Engineer: The target is the HEPN domain protein from Methanobrevibacter curvatus.

Target sequence: MEQYETSINRSYYAVFHVANALLVKKGIRTKTHSGTISEFGKQYVNLDNFEKEIFNIFPNLEEIREDVDYDVFNTVNEIKADKSLEKAEIFIGECRRFL

Starting minibinder: SELERIAREADITEDLANAFLIALIYIAEGILGFAAEIEDEDEDDDDEEKERRRRLAKRLERILDMLLDVLRAFLDFLKRKKDRDDDDDD

This is the structural model for those sequences.
């Protein structure tokens, strides 16, 4: 149970830190998670050629991470953790194109 | 002031390097956790569940490899920026 919640958390933070590194390469610093997501979309989707559907993984994983914190019944399971890790892999793969 | 500028650049660079190290540690701990569960031979675990856990561990390994690639590229970027700053005489 706790390992699956940790995996979901790790999926998001892997994505967040990679996205933040790409923003720093453009000289951009953000203060909040939502600000980082918004600025990344602006800089890499709107102003470059980062794939929009892959970008949508970023806010989706943040929402999933918050839902784990608010889930009264805690429905996290191995399938949910696996899908979160798969999404993170796809997002980071696209990020590597911009290094 | 110049002191404030240097502090800002140092903070940004060090914070980001530390954030990557933390992310790598979390991913590595996930891989070790799944490896420990796979080694915990429970007679009630079926082959499908064991296979799913192995798949998750392999996915974590791939993510770790990609994070290492990102870290190397980012450190190379920081090194090139530092080299340019060192060439400036004040």
């Amino acid at each position: 149970m706790e390992q699956y919640e940790t995996s979901i958390n790790r999926s998001y933070y892997a994505v967040f830190h990679v996205a933040n590194a790409l923003l720093v390469k453009k000289g951009i610093r953000t203060k909040t998670h939502s600000g980082t997501i918004s600025e990344f979309g602006k800089q890499y989707v709107n102003l470059d050629n980062f794939e929009k559907e892959i970008f949508n993984i970023f806010p989706n994983l943040e929402e999933i991470r918050e839902d784990v914190d608010y889930d009264v019944f805690n429905t996290v399971n191995e399938i949910k953790a696996d899908k979160s890790l798969e999404k993170a892999e796809i997002f980071i793969g696209e990020c590597r194109r911009f290094l | 002031s110049e002191l404030e500028r240097i502090a800002r650049e140092a903070d940004i660079t060090e914070d980001l390097a530390n954030a990557f190290l933390i992310a790598l540690i979390y991913i590595a701990e996930g891989i070790l956790g799944f490896a420990a569960e796979i080694e915990d031979e429970d007679e009630d675990d079926d082959d499908e569940e064991k296979e799913r856990r192995r798949r998750l561990a392999k996915r974590l390994e791939r993510i770790l490899d990609m994070l290492l690639d990102v870290l190397r590229a980012f450190l190379d970027f920081l090194k090139r920026k530092k080299d340019r700053d060192d060439d400036d005489d004040d």

Analyst: All structures and binding effects here are computed predictions, not measurements.

Engineer: Should the binder with F20M+I27Y+F74Y be considered a gain-of-binding variant?

Analyst: No, it loses predicted binding. Binder F20 covers target H17, V18 and A21, whereas methionine only grazes H17. Y27 adds a hydrogen bond to the target's R10 backbone and reaches A14, but Y74 loses target V24. The lost nonpolar packing may outweigh the gains.

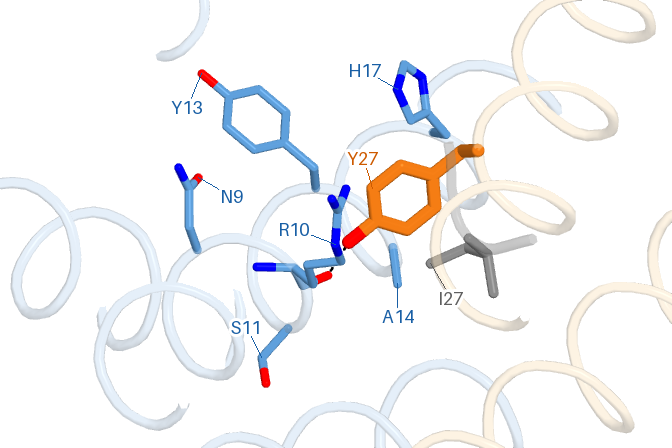
I27Y near target R10 and A14, with the old binder overlaid on the new pose, the old side chain gray, the new one orange and target residues blue. Each close-up shows one of several predicted models, with close polar atoms joined by dashes; the description keeps to bonds found in a majority of the models.

Engineer: Does E37R+R62E tend to improve or spoil binding?

Analyst: It tends to spoil predicted binding badly. In the parent sequence, E37 hydrogen-bonds to target Q3 and R62 forms a salt bridge with target E89. A glutamate facing E89 could be repelled, but the variant has no reliable pose to confirm that.

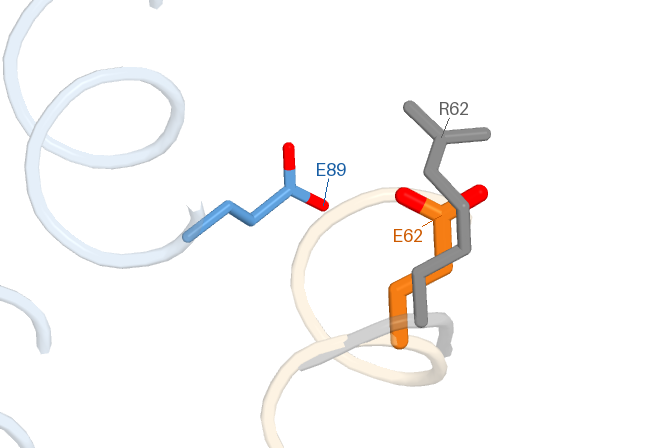
R62E beside target E89.

Engineer: Imagine the parent sequence with only R52N+L67F changed. How does its affinity compare?

Analyst: Predicted affinity is lower. Binder position 52 trades its salt bridge with target E78 for a hydrogen bond. F67 reaches beyond target A14 to H17 and V18, while binder F20 loses V18. Weaker charge pairing or crowding could be responsible.

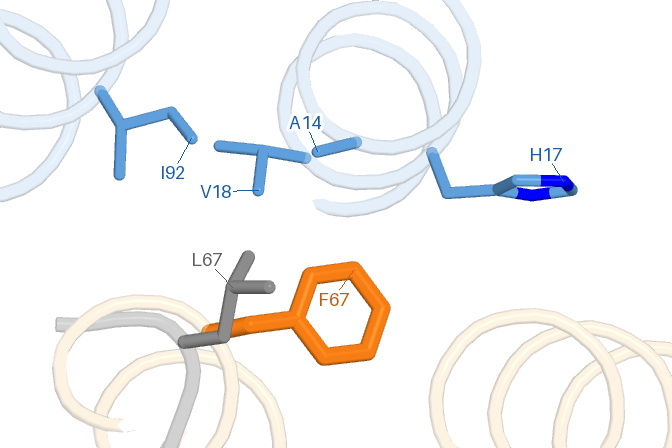
L67F among target A14, H17, V18 and I92.

Engineer: Would E37M+R53Y+L60A be a step backward?

Analyst: Yes, modelled binding worsens. M37 touches target Q3 without the hydrogen bond, and Y53 picks up target Y4 as binder F34 loses it. Alanine at 60 appears too short to keep leucine's contact with target L85.

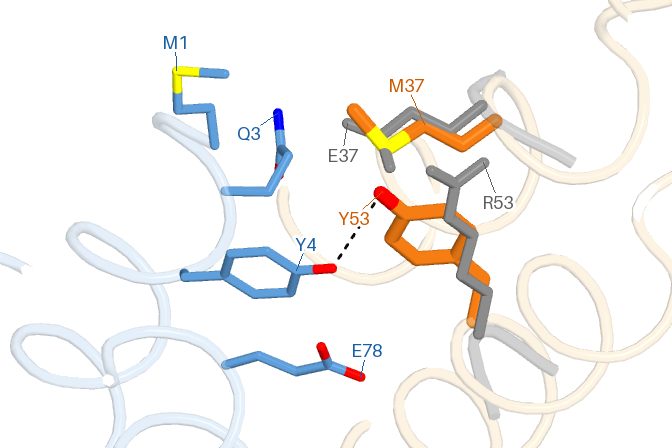
E37M and R53Y with target Q3, Y4 and E78.

Engineer: What is the net effect of R59L+F77V?

Analyst: A large predicted loss, with no dependable pose. Binder R59 pairs with target D82 and E89, which leucine cannot do, and F77 rests against target K25, which valine may struggle to reach. Either mutation could matter.

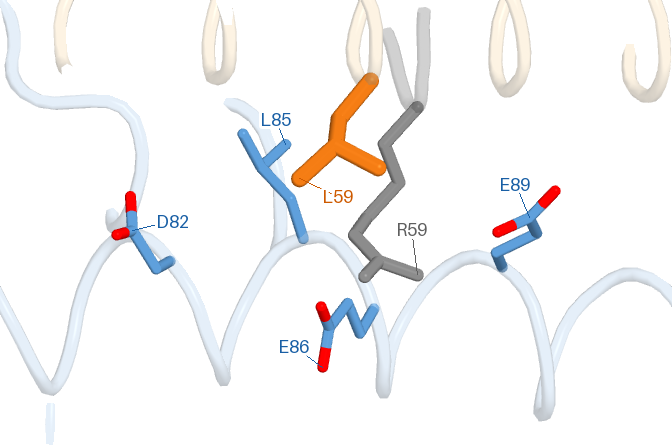
R59L with target D82, L85, E86 and E89.

Engineer: Is L16K+I31F neutral for binding?

Analyst: No, it is predicted to be beneficial, and both mutations enter the parent sequence. Binder I31 has no steady contact, but phenylalanine reaches target R10, A14 and L85, plausibly filling space between helices. K16 gives up leucine's packing against target N20, A21 and V24 and merely brushes R29, while binder F20 takes over N20 and V24. Neither mutation can be credited alone.

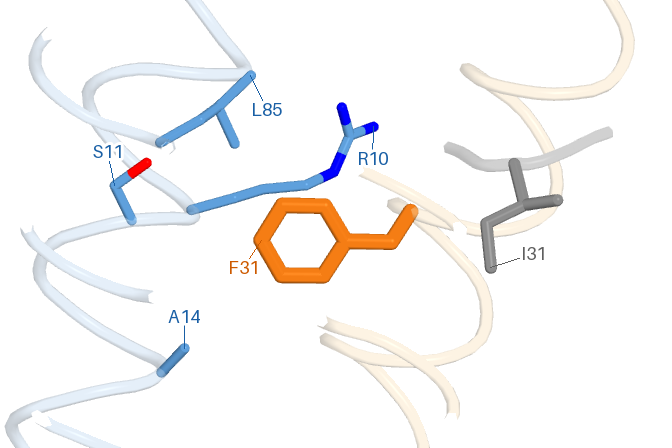
I31F near target R10, A14 and L85, with the old binder overlaid on the new pose.

Engineer: Does D11R+R55K count as a gain of binding?

Analyst: No, predicted binding is about unchanged, and the parent sequence stays. Neither position holds a steady target contact before or after. Binder R59 loses its salt bridge to target D82 at little apparent cost.

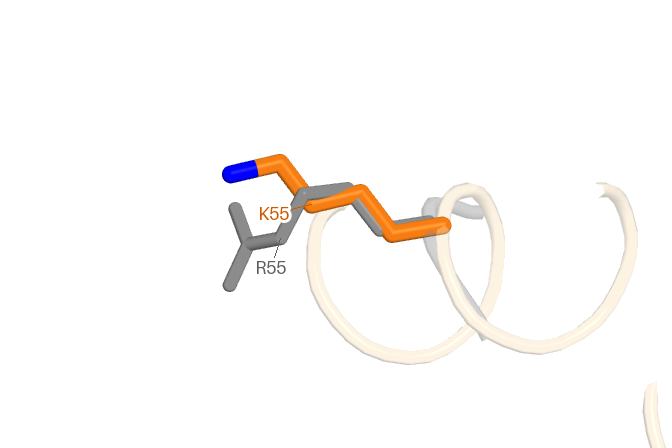
R55K, with no target residue near enough to draw.

Engineer: Does L24I+I27R+F31S improve binding or spoil it?

Analyst: It spoils it severely in the prediction, leaving no trustworthy pose. In the parent sequence, L24 meets target H17 and V18, I27 meets target Y13 and A14, and F31 meets target R10, A14 and L85. Arginine and serine probably suit this hydrophobic strip poorly.

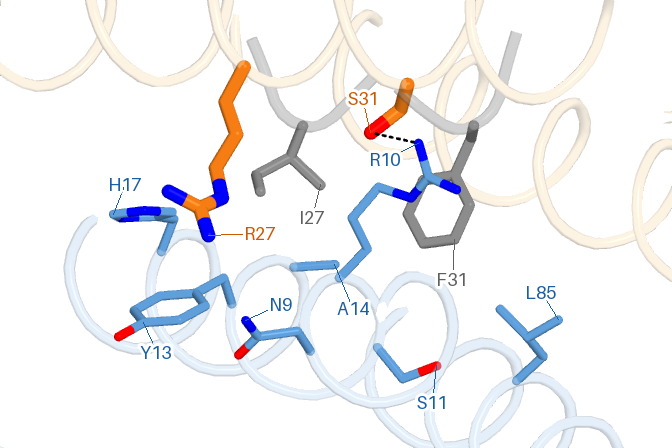
I27R and F31S with target R10, Y13, A14 and L85.

Engineer: Suppose only I27L+E37D+F74Y differs from the parent sequence. Where does affinity land?

Analyst: Lower, as modelled. L27 keeps target Y13 and exchanges A14 for R10 and H17. The shorter D37 still hydrogen-bonds to target Q3 but loses the packing, and Y74 loses target K25. F74Y again accompanies a loss, though it is not isolated.

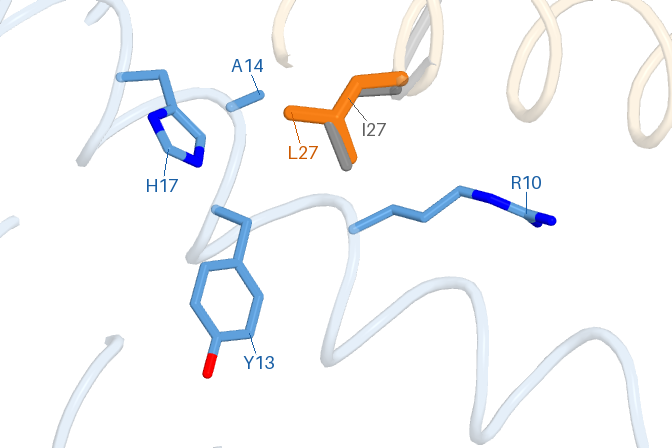
I27L beside target R10, Y13, A14 and H17.

Engineer: Would L24I+F34L+R62Q set the binder back?

Analyst: Yes, predicted binding worsens greatly, and the binder sits differently. L34 loses the ring's contacts with target Q3, Y4 and S7, and Q62 loses the salt bridge to target E89. I24 faces target R10 and Y13 instead of H17 and V18. Losing anchors on both binder helices may permit the rearrangement.

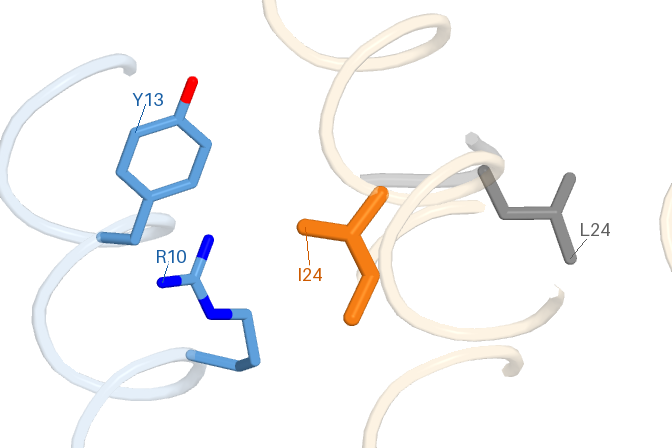
L24I near target R10 and Y13, with the old binder overlaid on the new pose.

Engineer: What does F31L+R59T+F74L do on balance?

Analyst: It gives a large net loss in computed binding. L31 retains only target R10, and L74 only target A21. T59 touches target L85 and E89 but forms neither salt bridge. Leucine seems too small to replace these rings, though the lost charge may also contribute.

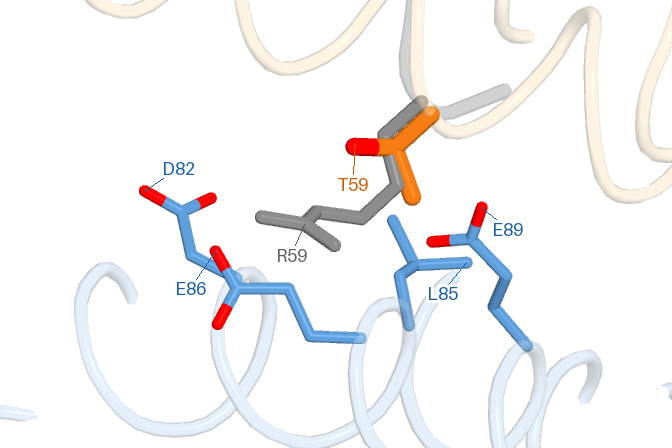
R59T with target D82, L85, E86 and E89.

Engineer: Is F20I+A23D+M66L a neutral change?

Analyst: No, it is beneficial in the prediction and becomes the parent sequence. I20 keeps target N20 and trades V24 for H17 and A21. D23 lies against target H17, as alanine does. L66 keeps target E89, I92 and R96 and adds G93, while binder K16 now rests on target R29 and hydrogen-bonds to the T30 backbone. A closer overall fit may explain the gain.

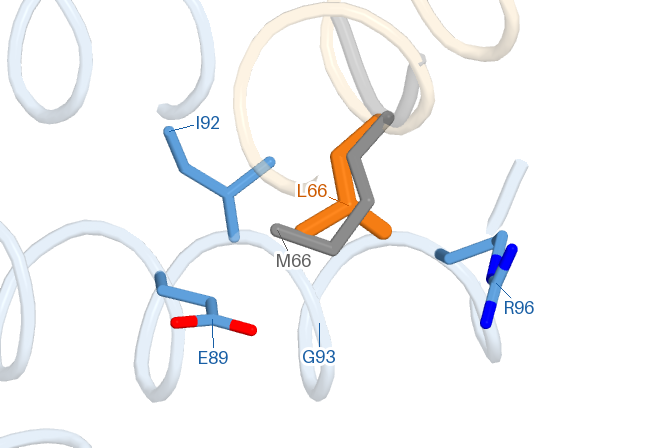
M66L among target E89, I92, G93 and R96.

Engineer: Is F34E+E37I+L66S a gain-of-binding variant?

Analyst: No, it loses much predicted binding, and the pose shifts. Binder positions 34 and 37 release the target's Q3 region, and S66 leaves the patch around target I92. Polar replacements at 34 and 66 probably cannot supply the same hydrophobic packing.

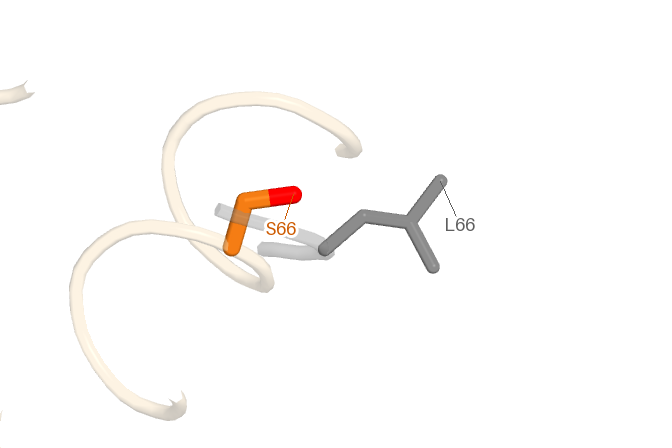
L66S, with the old binder overlaid on the new pose and no target residue in drawing range.

Engineer: Which way does E37G+F74D+F77Y tend to push binding?

Analyst: Sharply down, in the prediction. G37 loses target Q3, and D74 only skims target A21, where phenylalanine also covers V24 and K25. Y77 keeps target K25. A short, charged side chain at 74 likely suits that largely nonpolar surface poorly.

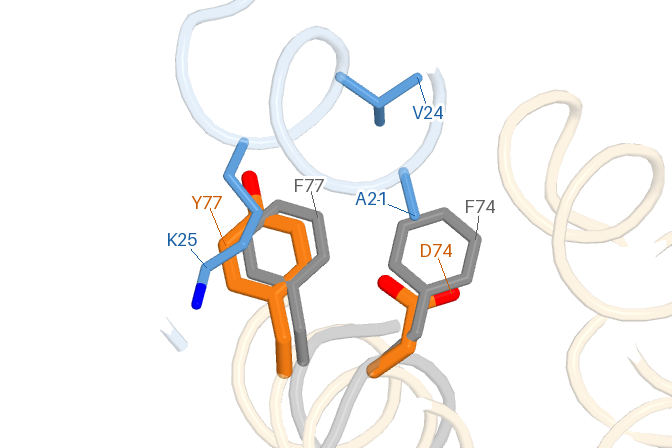
F74D and F77Y with target A21, V24 and K25.

Engineer: Picture the parent sequence with K16R+G30P+R53K. How does affinity compare?

Analyst: It is predicted to be much lower. R16 preserves lysine's contacts with target R29 and T30, and position 53 stays off the interface. P30 touches target R10 more than glycine does, but proline may distort the binder's second helix, consistent with binder F34 losing target Y4 and S7.

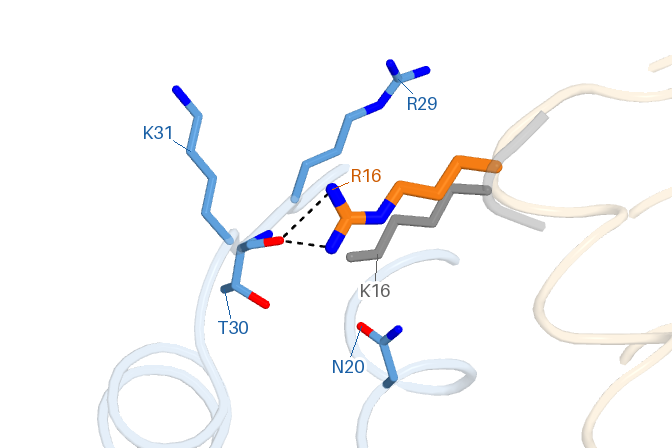
K16R near target N20, R29, T30 and K31.

Engineer: Is D44G+L56R a move backward?

Analyst: No, the prediction is more like standing still, so neither is kept. Binder loop position 44 has no steady target contact. R56 turns glancing contacts into salt bridges with target E78 and D82, but losses elsewhere, including binder E37's hydrogen bond to target Q3, may offset them.

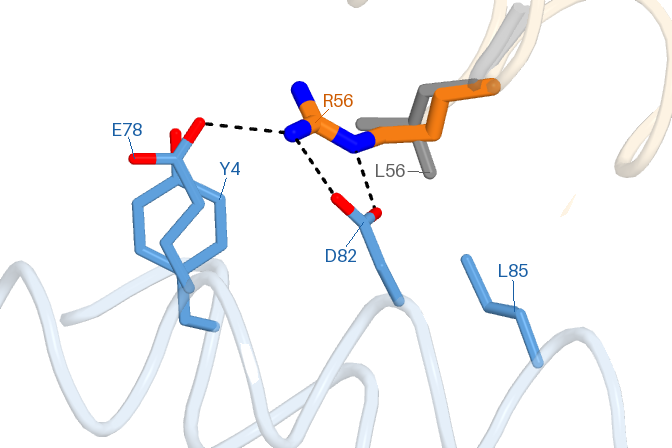
L56R with target Y4, E78, D82 and L85.

Engineer: What is the net result of T13N+R55K?

Analyst: Essentially no predicted effect, and the parent sequence stands. Both are conservative polar swaps at binder positions without steady target contacts before or after.

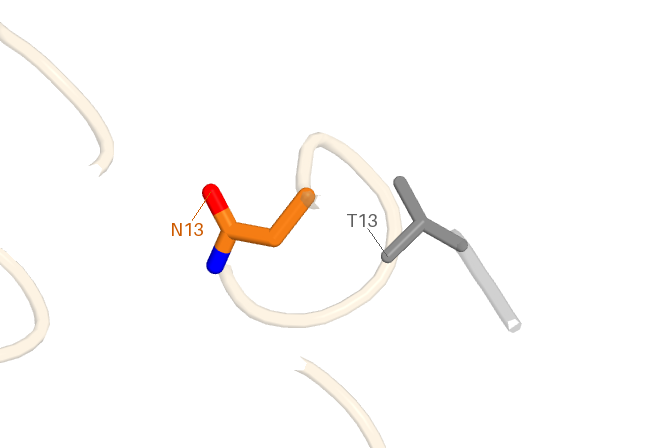
T13N, with the old binder overlaid on the new pose and no target residue in drawing range.

Engineer: Is E37G+E49P+R52Q neutral?

Analyst: No, it is predicted to be strongly detrimental, with a shifted pose. G37 loses target Q3, and Q52 loses the salt bridge to target E78. P49 removes a like charge near E78, but any relief seems outweighed. Glycine and proline may also destabilize their helices.

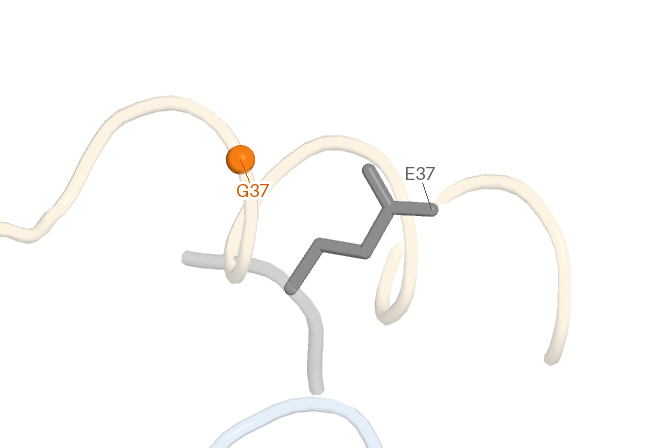
E37G, with the old binder overlaid on the new pose and no target residue in drawing range.

Engineer: Should F34S+L56E be considered a gain of binding?

Analyst: No, this step loses predicted binding heavily, and the binder moves. S34 gives up target Q3, Y4 and S7, and binder E37 also lets go of Q3. E56 loses leucine's light contacts and may be repelled by target E78 and D82.

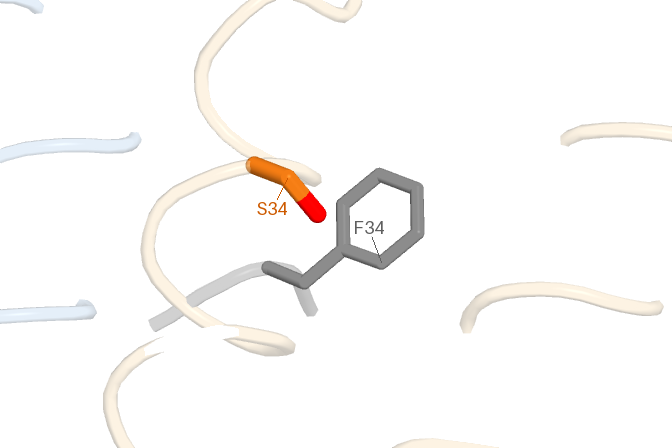
F34S, with the old binder overlaid on the new pose and no target residue in drawing range.

Engineer: Which design comes out best?

Analyst: The one carrying L16K+F20I+A23D+I31F+M66L. It is predicted to bind far better than the start, with a confidently modelled interface.

Final sequence: SELERIAREADITEDKANAILIDLIYIAEGFLGFAAEIEDEDEDDDDEEKERRRRLAKRLERILDLLLDVLRAFLDFLKRKKDRDDDDDD

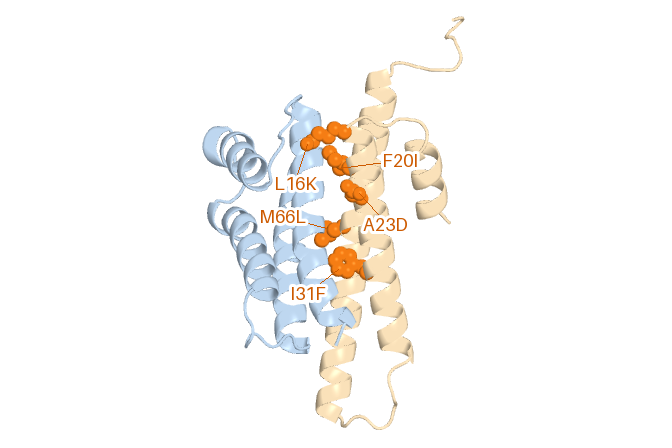
The final complex, with the target pale blue, the binder pale orange and side chains that differ from the start as orange spheres.

Engineer: What does this target want from a binder?

Analyst: The predictions favor hydrophobic packing from two helices, edged by complementary charges. On the binder's second helix, that means phenylalanine at 31 against target R10 and L85, and at 34 against target Q3, Y4 and S7. Aliphatic residues at 20, 24 and 27 follow the target helix from R10 to A21, while binder K16 and E37 supply hydrogen bonds at either end.

On the third helix, they favor arginines at 52, 59 and 62 facing target E78, D82 and E89, and aspartate at 69 facing target R96. Nonpolar binder residues at 60, 63, 66 and 70 cover target L85, I92, L99 and V18, and binder F74 spans target A21, V24 and K25.

They disfavor shrinking the rings at 31, 34 and 74 or making them polar, removing those arginines, and adding proline or glycine to the helices. The mutations at binder 11, 13, 44 and 55 appear to offer little. Because every step combines mutations, each single-position preference remains an inference.